Interviewer: The target is a SAUR family protein from Pentapetalae: MAKKQGNHAKVAPKGHFVVYVGDELKRFRVPLSYLKNPAFKQLLERSAEEFGFSNHTCIVLPCDEATFHILVSDIAANEST

The starting nanobody is: QVQLQESGGGLVQAGGSLRLSCAASRSLSNVIIRNWYRQPPGMQRELVATITSGGSTTYADSVKGRFTISRDRARNTVYLQMNSLKPEDTGVYYCNALESIRGEELDYLYWGQGTQVTVSS

Predicted complex (target, then binder):
Amino acid sequence: MAKKQGNHAKVAPKGHFVVYVGDELKRFRVPLSYLKNPAFKQLLERSAEEFGFSNHTCIVLPCDEATFHILVSDIAANEST
Amino acid sequence: QVQLQESGGGLVQAGGSLRLSCAASRSLSNVIIRNWYRQPPGMQRELVATITSGGSTTYADSVKGRFTISRDRARNTVYLQMNSLKPEDTGVYYCNALESIRGEELDYLYWGQGTQVTVSS
């Protein structure tokens, strides 16, 4: 069994993906279901325009942390209802 | 593991210039973003400049027109050219790099150790 060693953050568990937010590139795990939300999709499109579609699944969102928290709270509230 | 090393800091008179370098210990294959930050004495670290994999650059309002971020992919290095320096530019300058490789489970966020910049009045 190979042991992973590193100084870096791990990828999110199944059903989630990782995004980096804000000036300090804080790492957040978000549910894959968020990909269906129009506002979140628009934010991802802006990210791809700034960082390139060809580079990877590593996603840096072009928003501050406060804006991110508002968005994810709205998505979570709508999914619960 | 990758190490980032900042260099080029020092003591400079107001109005002067410095060029900071941030060298990676090996080639980074898929760098998404590279940033420069600074931490003024007794204050929180703040973002100064950004360069993305696509070549887009952004700057903090306080440094626009005076600072320029650039990169040399062959040398695995990003630079921060700092012109028209002011005493409020004093602080420890740090770089980072976010590397992500398709198909791997890990993303890698590397931080440098910092280089001191002191601007005398």

Designer: All structures and binding effects here are computed, not measured.

Interviewer: Is the nanobody predicted to bind better or worse after changing its threonine 52 to lysine and aspartate 107 to serine?

Designer: The start has no reliably modelled pose, so these CDR2 and CDR3 residues have no known partners. Worse, the prediction says. The variant can't be placed either, leaving the cause unclear.

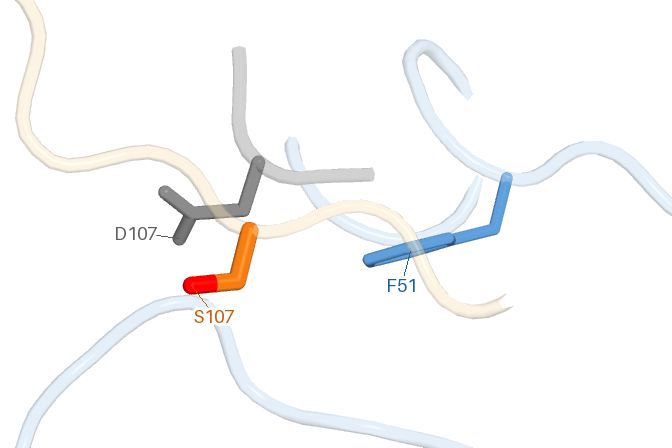
Aspartate 107 to serine near target Phe51, with the old binder overlaid on the new pose (old side chain gray, new orange, target blue). Here and below, any dashes link polar atoms that lie close in one sampled model; a bond that most other predictions lack is treated as absent in the text.

Interviewer: Does computed binding rise with threonine 52 to lysine and, in CDR3, isoleucine 101 to leucine?

Designer: The old contacts are again unknown. No, predicted binding falls, with no trustworthy structure to explain why. The start remains the current lead.

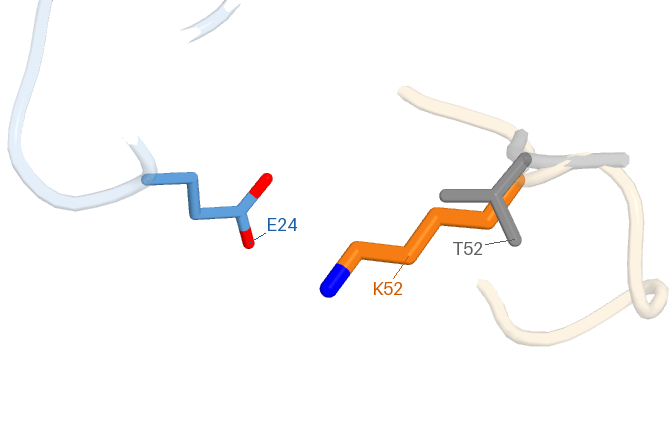
Threonine 52 to lysine, overlaid near target Glu24.

Interviewer: Does isoleucine 101 to leucine with tyrosine 108 to glutamate hurt or help?

Designer: Neither CDR3 residue has known partners. It helps, in the prediction, and this becomes the current lead. Glu108 forms a salt bridge with target Lys10, while Leu101 finds no lasting contact. The charge pair plausibly contributes, though it isn't tested alone.

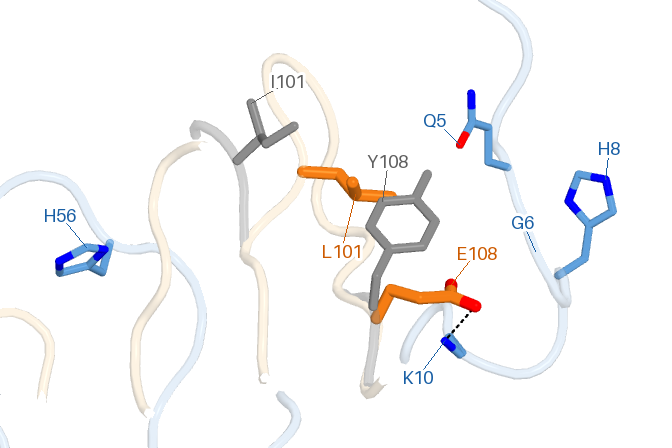
Tyrosine 108 to glutamate and isoleucine 101 to leucine, with target His8, Lys10 and His56.

Interviewer: Is a design with isoleucine 32 to asparagine and leucine 98 to isoleucine expected to bind more weakly than the current lead, or more strongly?

Designer: Ile32, in CDR1, rests against target Phe51, His56 and Cys58; Leu98, in CDR3, against target Tyr20 and Cys58. Far more weakly, by prediction. No dependable pose remains. Added polarity at 32 or shifted branching at 98 could spoil the hydrophobic fit.

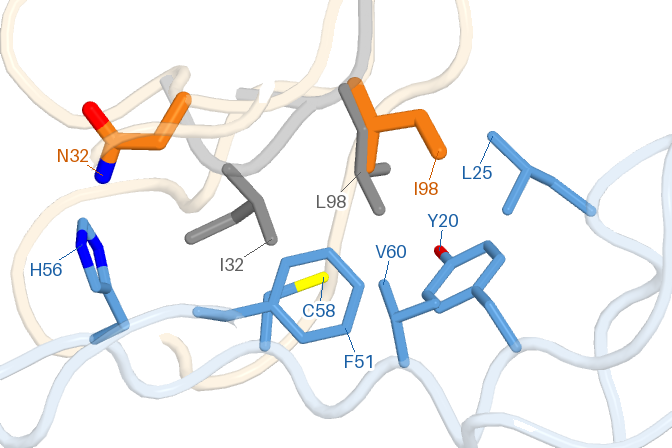
Leucine 98 to isoleucine and isoleucine 32 to asparagine, overlaid near target Tyr20, Phe51 and Cys58.

Interviewer: Is predicted binding better or worse after isoleucine 33 to valine and leucine 109 to phenylalanine?

Designer: Ile33, in CDR1, meets target Phe51, and Leu109, in CDR3, meets target Leu25. Much worse, as modelled, and the placement becomes uncertain. Both replacements are hydrophobic, so shape probably matters: valine may leave a gap, or phenylalanine may crowd its neighbours.

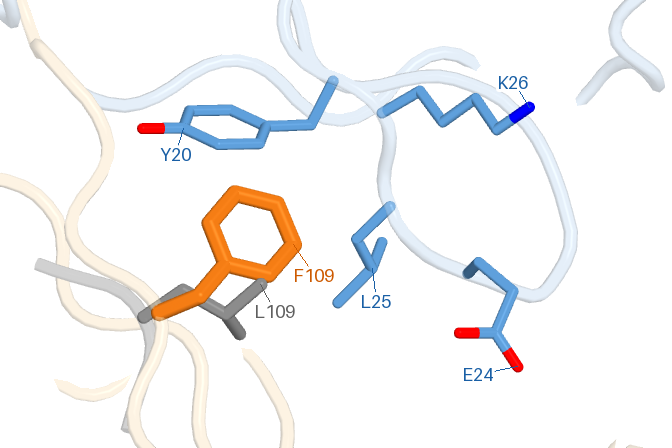
Leucine 109 to phenylalanine, overlaid near target Tyr20 and Leu25.

Interviewer: Does modelled binding rise after glutamate 104 to aspartate and leucine 106 to histidine?

Designer: In CDR3, Glu104 grazes target Thr57, and Leu106 brushes target Asn7 and Val11. No, predicted binding falls sharply, without a credible pose. Such light contacts don't explain so large a loss.

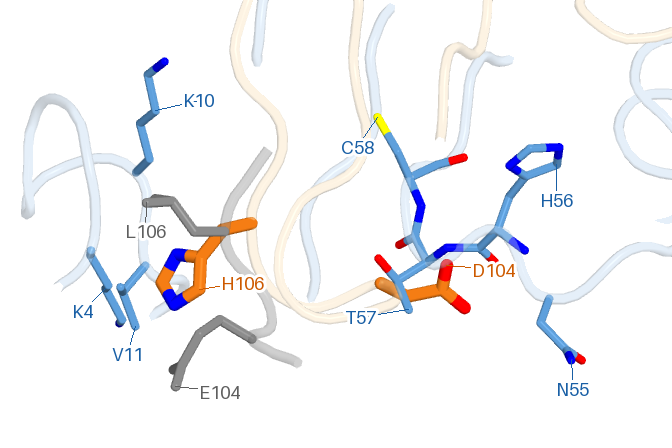
Glutamate 104 to aspartate and leucine 106 to histidine, overlaid near target Val11 and Thr57.

Interviewer: Say whether asparagine 30 to serine with leucine 98 to isoleucine hurts or helps.

Designer: Asn30, in CDR1, has no consistent partner; Leu98 lies against target Tyr20 and Cys58. It hurts badly in the prediction, leaving the pose unresolved. Both designs with Ile98 fare poorly, which casts suspicion on branching near the backbone there without proving it responsible.

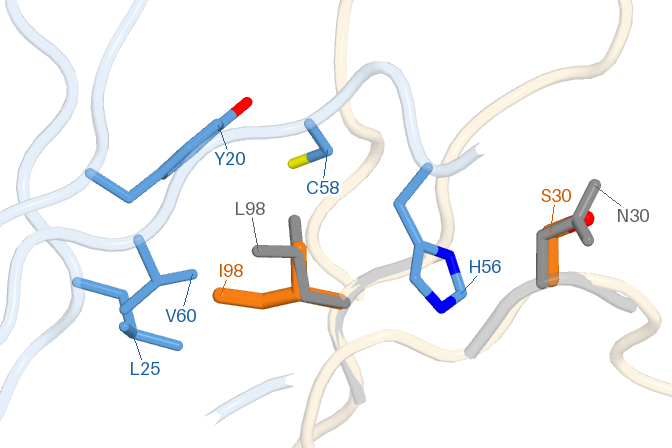
Leucine 98 to isoleucine and asparagine 30 to serine, overlaid near target Tyr20 and Cys58.

Interviewer: Is binding expected to be weaker or stronger with isoleucine 33 to leucine, serine 56 to proline and leucine 101 to tryptophan?

Designer: Ile33 contacts target Phe51; Leu101 and CDR2's Ser56 touch nothing steadily. Far weaker, the model suggests, with no settled placement. Altered packing, a proline-constrained backbone or tryptophan's bulk could each be responsible.

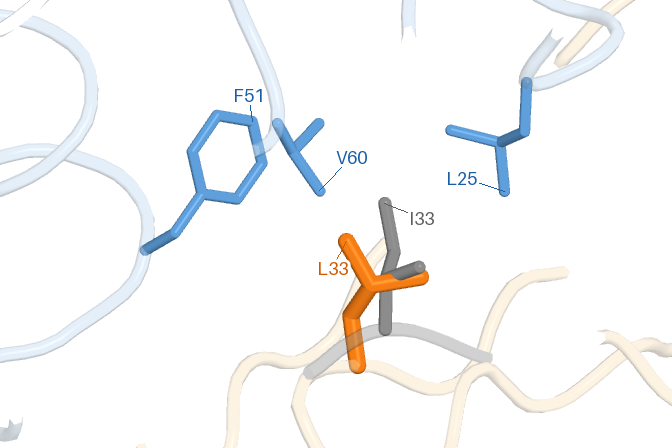
Isoleucine 33 to leucine, with target Leu25, Phe51 and Val60.

Interviewer: Is the nanobody predicted to bind better or worse after threonine 52 to lysine, glutamate 105 to asparagine and leucine 106 to asparagine?

Designer: Thr52 sits against target Phe51, Glu105 lacks a stable partner, and Leu106 skims target Asn7 and Val11. Better, as computed, making this the current lead. Lys52 keeps the Phe51 contact and adds a salt bridge to target Glu50. Asn105 lightly meets target Lys10, Val11, Ala12 and Arg27, while Asn106 holds no contact. Lysine's long, charge-tipped chain seems suited to an aromatic ring beside an acid. Still, earlier designs carrying it lost ground, so any benefit probably depends on the surrounding sequence.

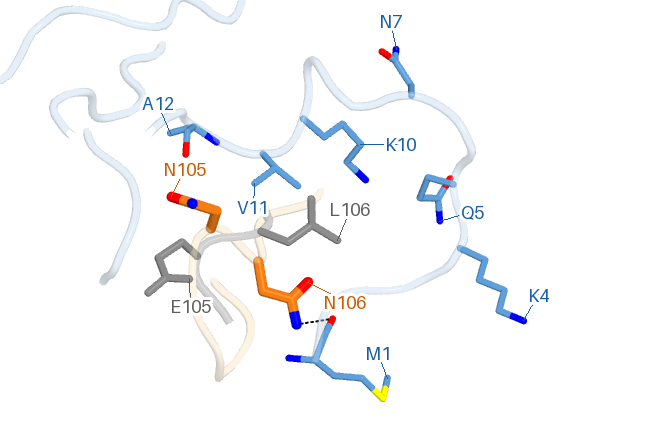
Glutamate 105 and leucine 106 to asparagine, with target Asn7, Lys10 and Val11.

Interviewer: Does predicted binding rise with asparagine 35 to aspartate and serine 53 to proline?

Designer: Asn35, in CDR1, just reaches target Leu25; Ser53, in CDR2, grazes target Phe51. No, computed binding drops steeply, and the pose is unclear. Charge beside a hydrophobic residue may be costly, or proline may distort the loop carrying Lys52.

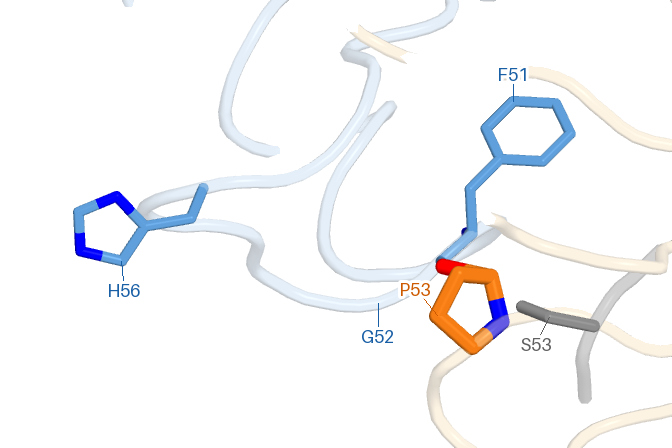
Serine 53 to proline, with target Phe51, Gly52 and His56.

Interviewer: Does serine 53 to lysine with arginine 102 to lysine hurt or help?

Designer: Ser53 brushes target Phe51, and CDR3's Arg102 has no regular partner. Neither: predicted binding is similar, so the current lead stays. Lys53 also only brushes Phe51, and Lys102 remains unengaged, which probably explains the tie.

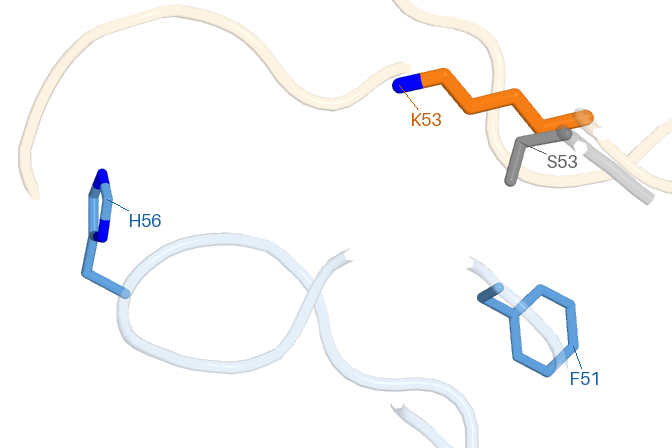
Serine 53 to lysine, with target Phe51 and His56.

Interviewer: Would isoleucine 33 to proline, serine 100 to tyrosine and asparagine 105 to isoleucine make modelled binding weaker or stronger?

Designer: Ile33 leans on target Phe51, CDR3's Ser100 hydrogen-bonds to target Thr57, and Asn105 skims target Lys10 through Ala12 and Arg27. Much weaker, by prediction, with no convincing pose. Proline removes a backbone hydrogen-bond donor, and tyrosine may not fit serine's space, but the effects can't be separated.

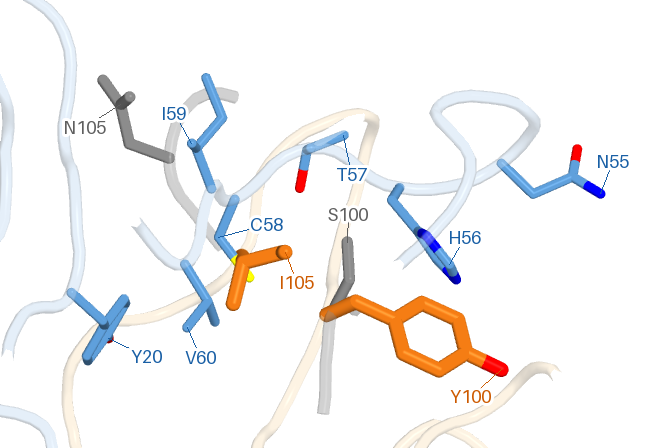
Serine 100 to tyrosine and asparagine 105 to isoleucine, overlaid near target His56, Thr57 and Cys58.

Interviewer: Better or worse after isoleucine 32 to threonine, serine 100 to glutamine and aspartate 107 to tyrosine?

Designer: Ile32 contacts target Phe51 and Cys58, and Ser100 bonds to target Thr57. Asp107 nestles against target Tyr20 and Cys58, hydrogen-bonds to that tyrosine and pairs with target Arg27. Far worse, as computed, and the binder can't be placed reliably. Tyrosine cannot keep the salt bridge, a plausible cause, though the other edits may also cost contacts.

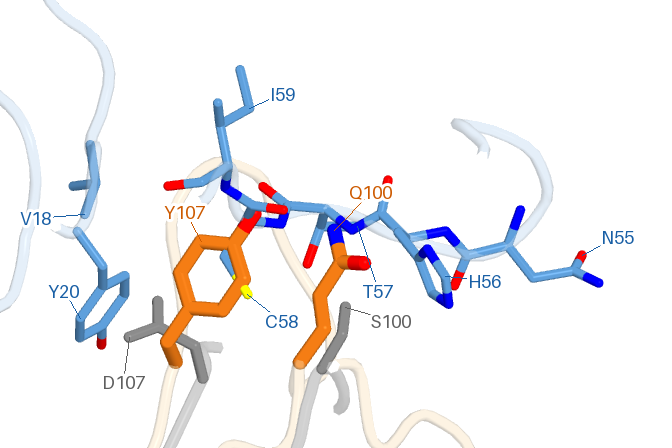
Aspartate 107 to tyrosine and serine 100 to glutamine, overlaid near target Tyr20, Thr57 and Cys58.

Interviewer: Does computed binding rise after lysine 52 to threonine and asparagine 106 to threonine?

Designer: Lys52 engages target Glu50 and Phe51; Asn106 has no firm contact. No, it is predicted to fall. Thr52 keeps Phe51 but loses the salt bridge, Thr106 grazes target Lys10, and binder Ile32 slips off Phe51. That supports a role for Lys52 without isolating it.

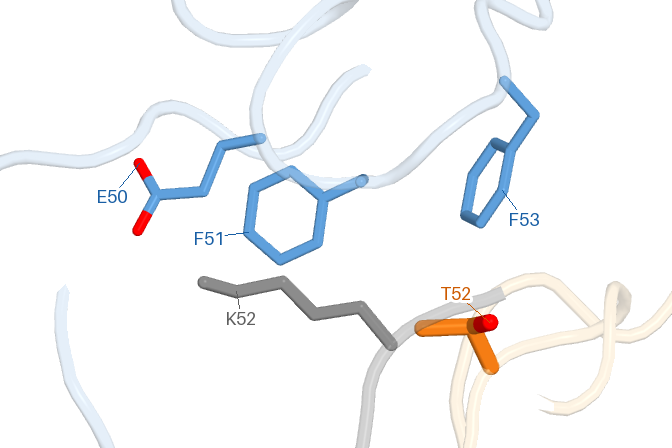
Lysine 52 to threonine, with target Glu50, Phe51 and Phe53.

Interviewer: Say whether asparagine 30 to aspartate with asparagine 106 to methionine hurts or helps.

Designer: Asn30 now lightly touches target Asn55, while Asn106 is unengaged. It helps, as modelled, and becomes the current lead. Met106 lies along target Ala9, Lys10 and Val11 and makes a backbone hydrogen bond to target Thr57. Asp30 has no lasting partner, and binder Glu108 loses its salt bridge to Lys10. Packing by methionine's flexible, nonpolar chain may outweigh that loss, although Asp30 could contribute indirectly.

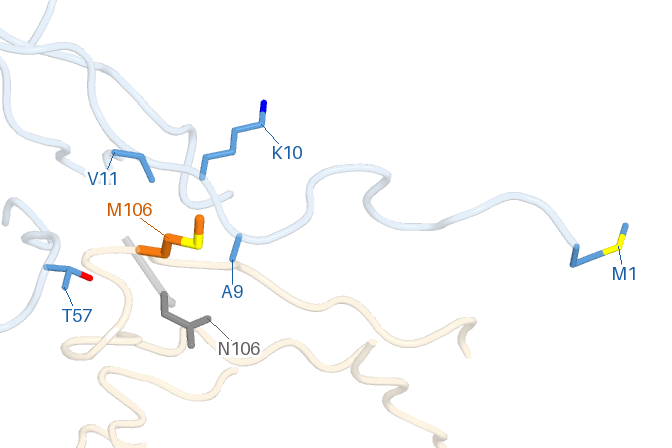
Asparagine 106 to methionine, with target Ala9, Lys10, Val11 and Thr57.

Interviewer: Is binding expected to be weaker or stronger with lysine 52 to tyrosine, arginine 102 to glycine and aspartate 107 to serine?

Designer: Lys52 holds target Glu50 and Phe51, and Arg102 now rests on target Asn55. Asp107 engages target Tyr20, Arg27 and Cys58, and its backbone bonds to that of target Lys10. Far weaker, the prediction says, with no clear pose. Losing both salt bridges is a likely reason, and glycine may loosen CDR3.

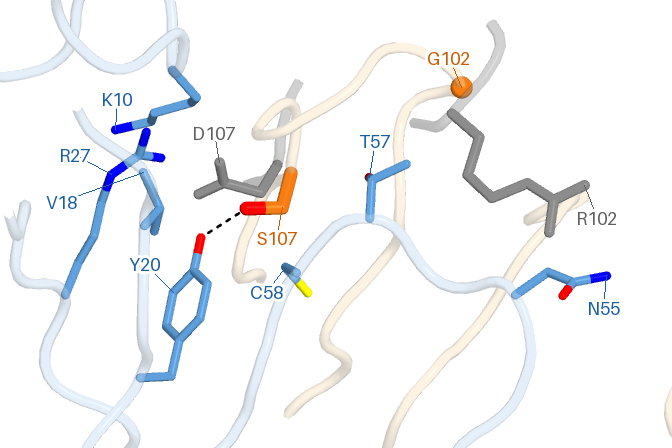
Aspartate 107 to serine and arginine 102 to glycine, with target Tyr20, Arg27 and Asn55.

Interviewer: Which design comes out best overall?

Designer: The one carrying Asp30, Lys52, Leu101, Asn105, Met106 and Glu108. It is predicted to bind far better than the start, with moderate confidence in its interface: QVQLQESGGGLVQAGGSLRLSCAASRSLSDVIIRNWYRQPPGMQRELVATIKSGGSTTYADSVKGRFTISRDRARNTVYLQMNSLKPEDTGVYYCNALESLRGENMDELYWGQGTQVTVSS

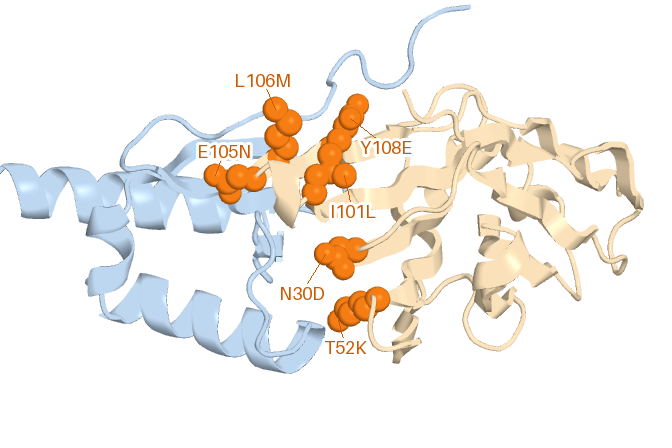
The final complex, with the target pale blue, the binder pale orange and side chains differing from the start as orange spheres.

Interviewer: What does this target want from a binder?

Designer: The predictions favor closely fitted aliphatic side chains: Ile32 and Ile33 on target Phe51, Leu98 on target Tyr20 and Cys58, Leu109 on target Tyr20 and Leu25, and Met106 along target Ala9 to Val11. Around these, they favor lysine at 52 for target Glu50, aspartate at 107 for target Arg27 and Tyr20, and a small hydroxyl at 100 for target Thr57. Glu108 ends up against target His8 and Ala9, so its salt bridge appears dispensable. The unedited framework residues Tyr37, Arg45, Leu47 and Trp111 cover target Asp23 and Glu24, with Arg45 supplying a countercharge.

The predictions disfavor designs with polar residues at 32, reshaped side chains at 33, 98 or 109, bulk at 100, no acid at 107, or new prolines in CDR1 or CDR2. Those edits all come in combinations, so each warning is an inference, but even conservative swaps in the hydrophobic contacts deserve caution.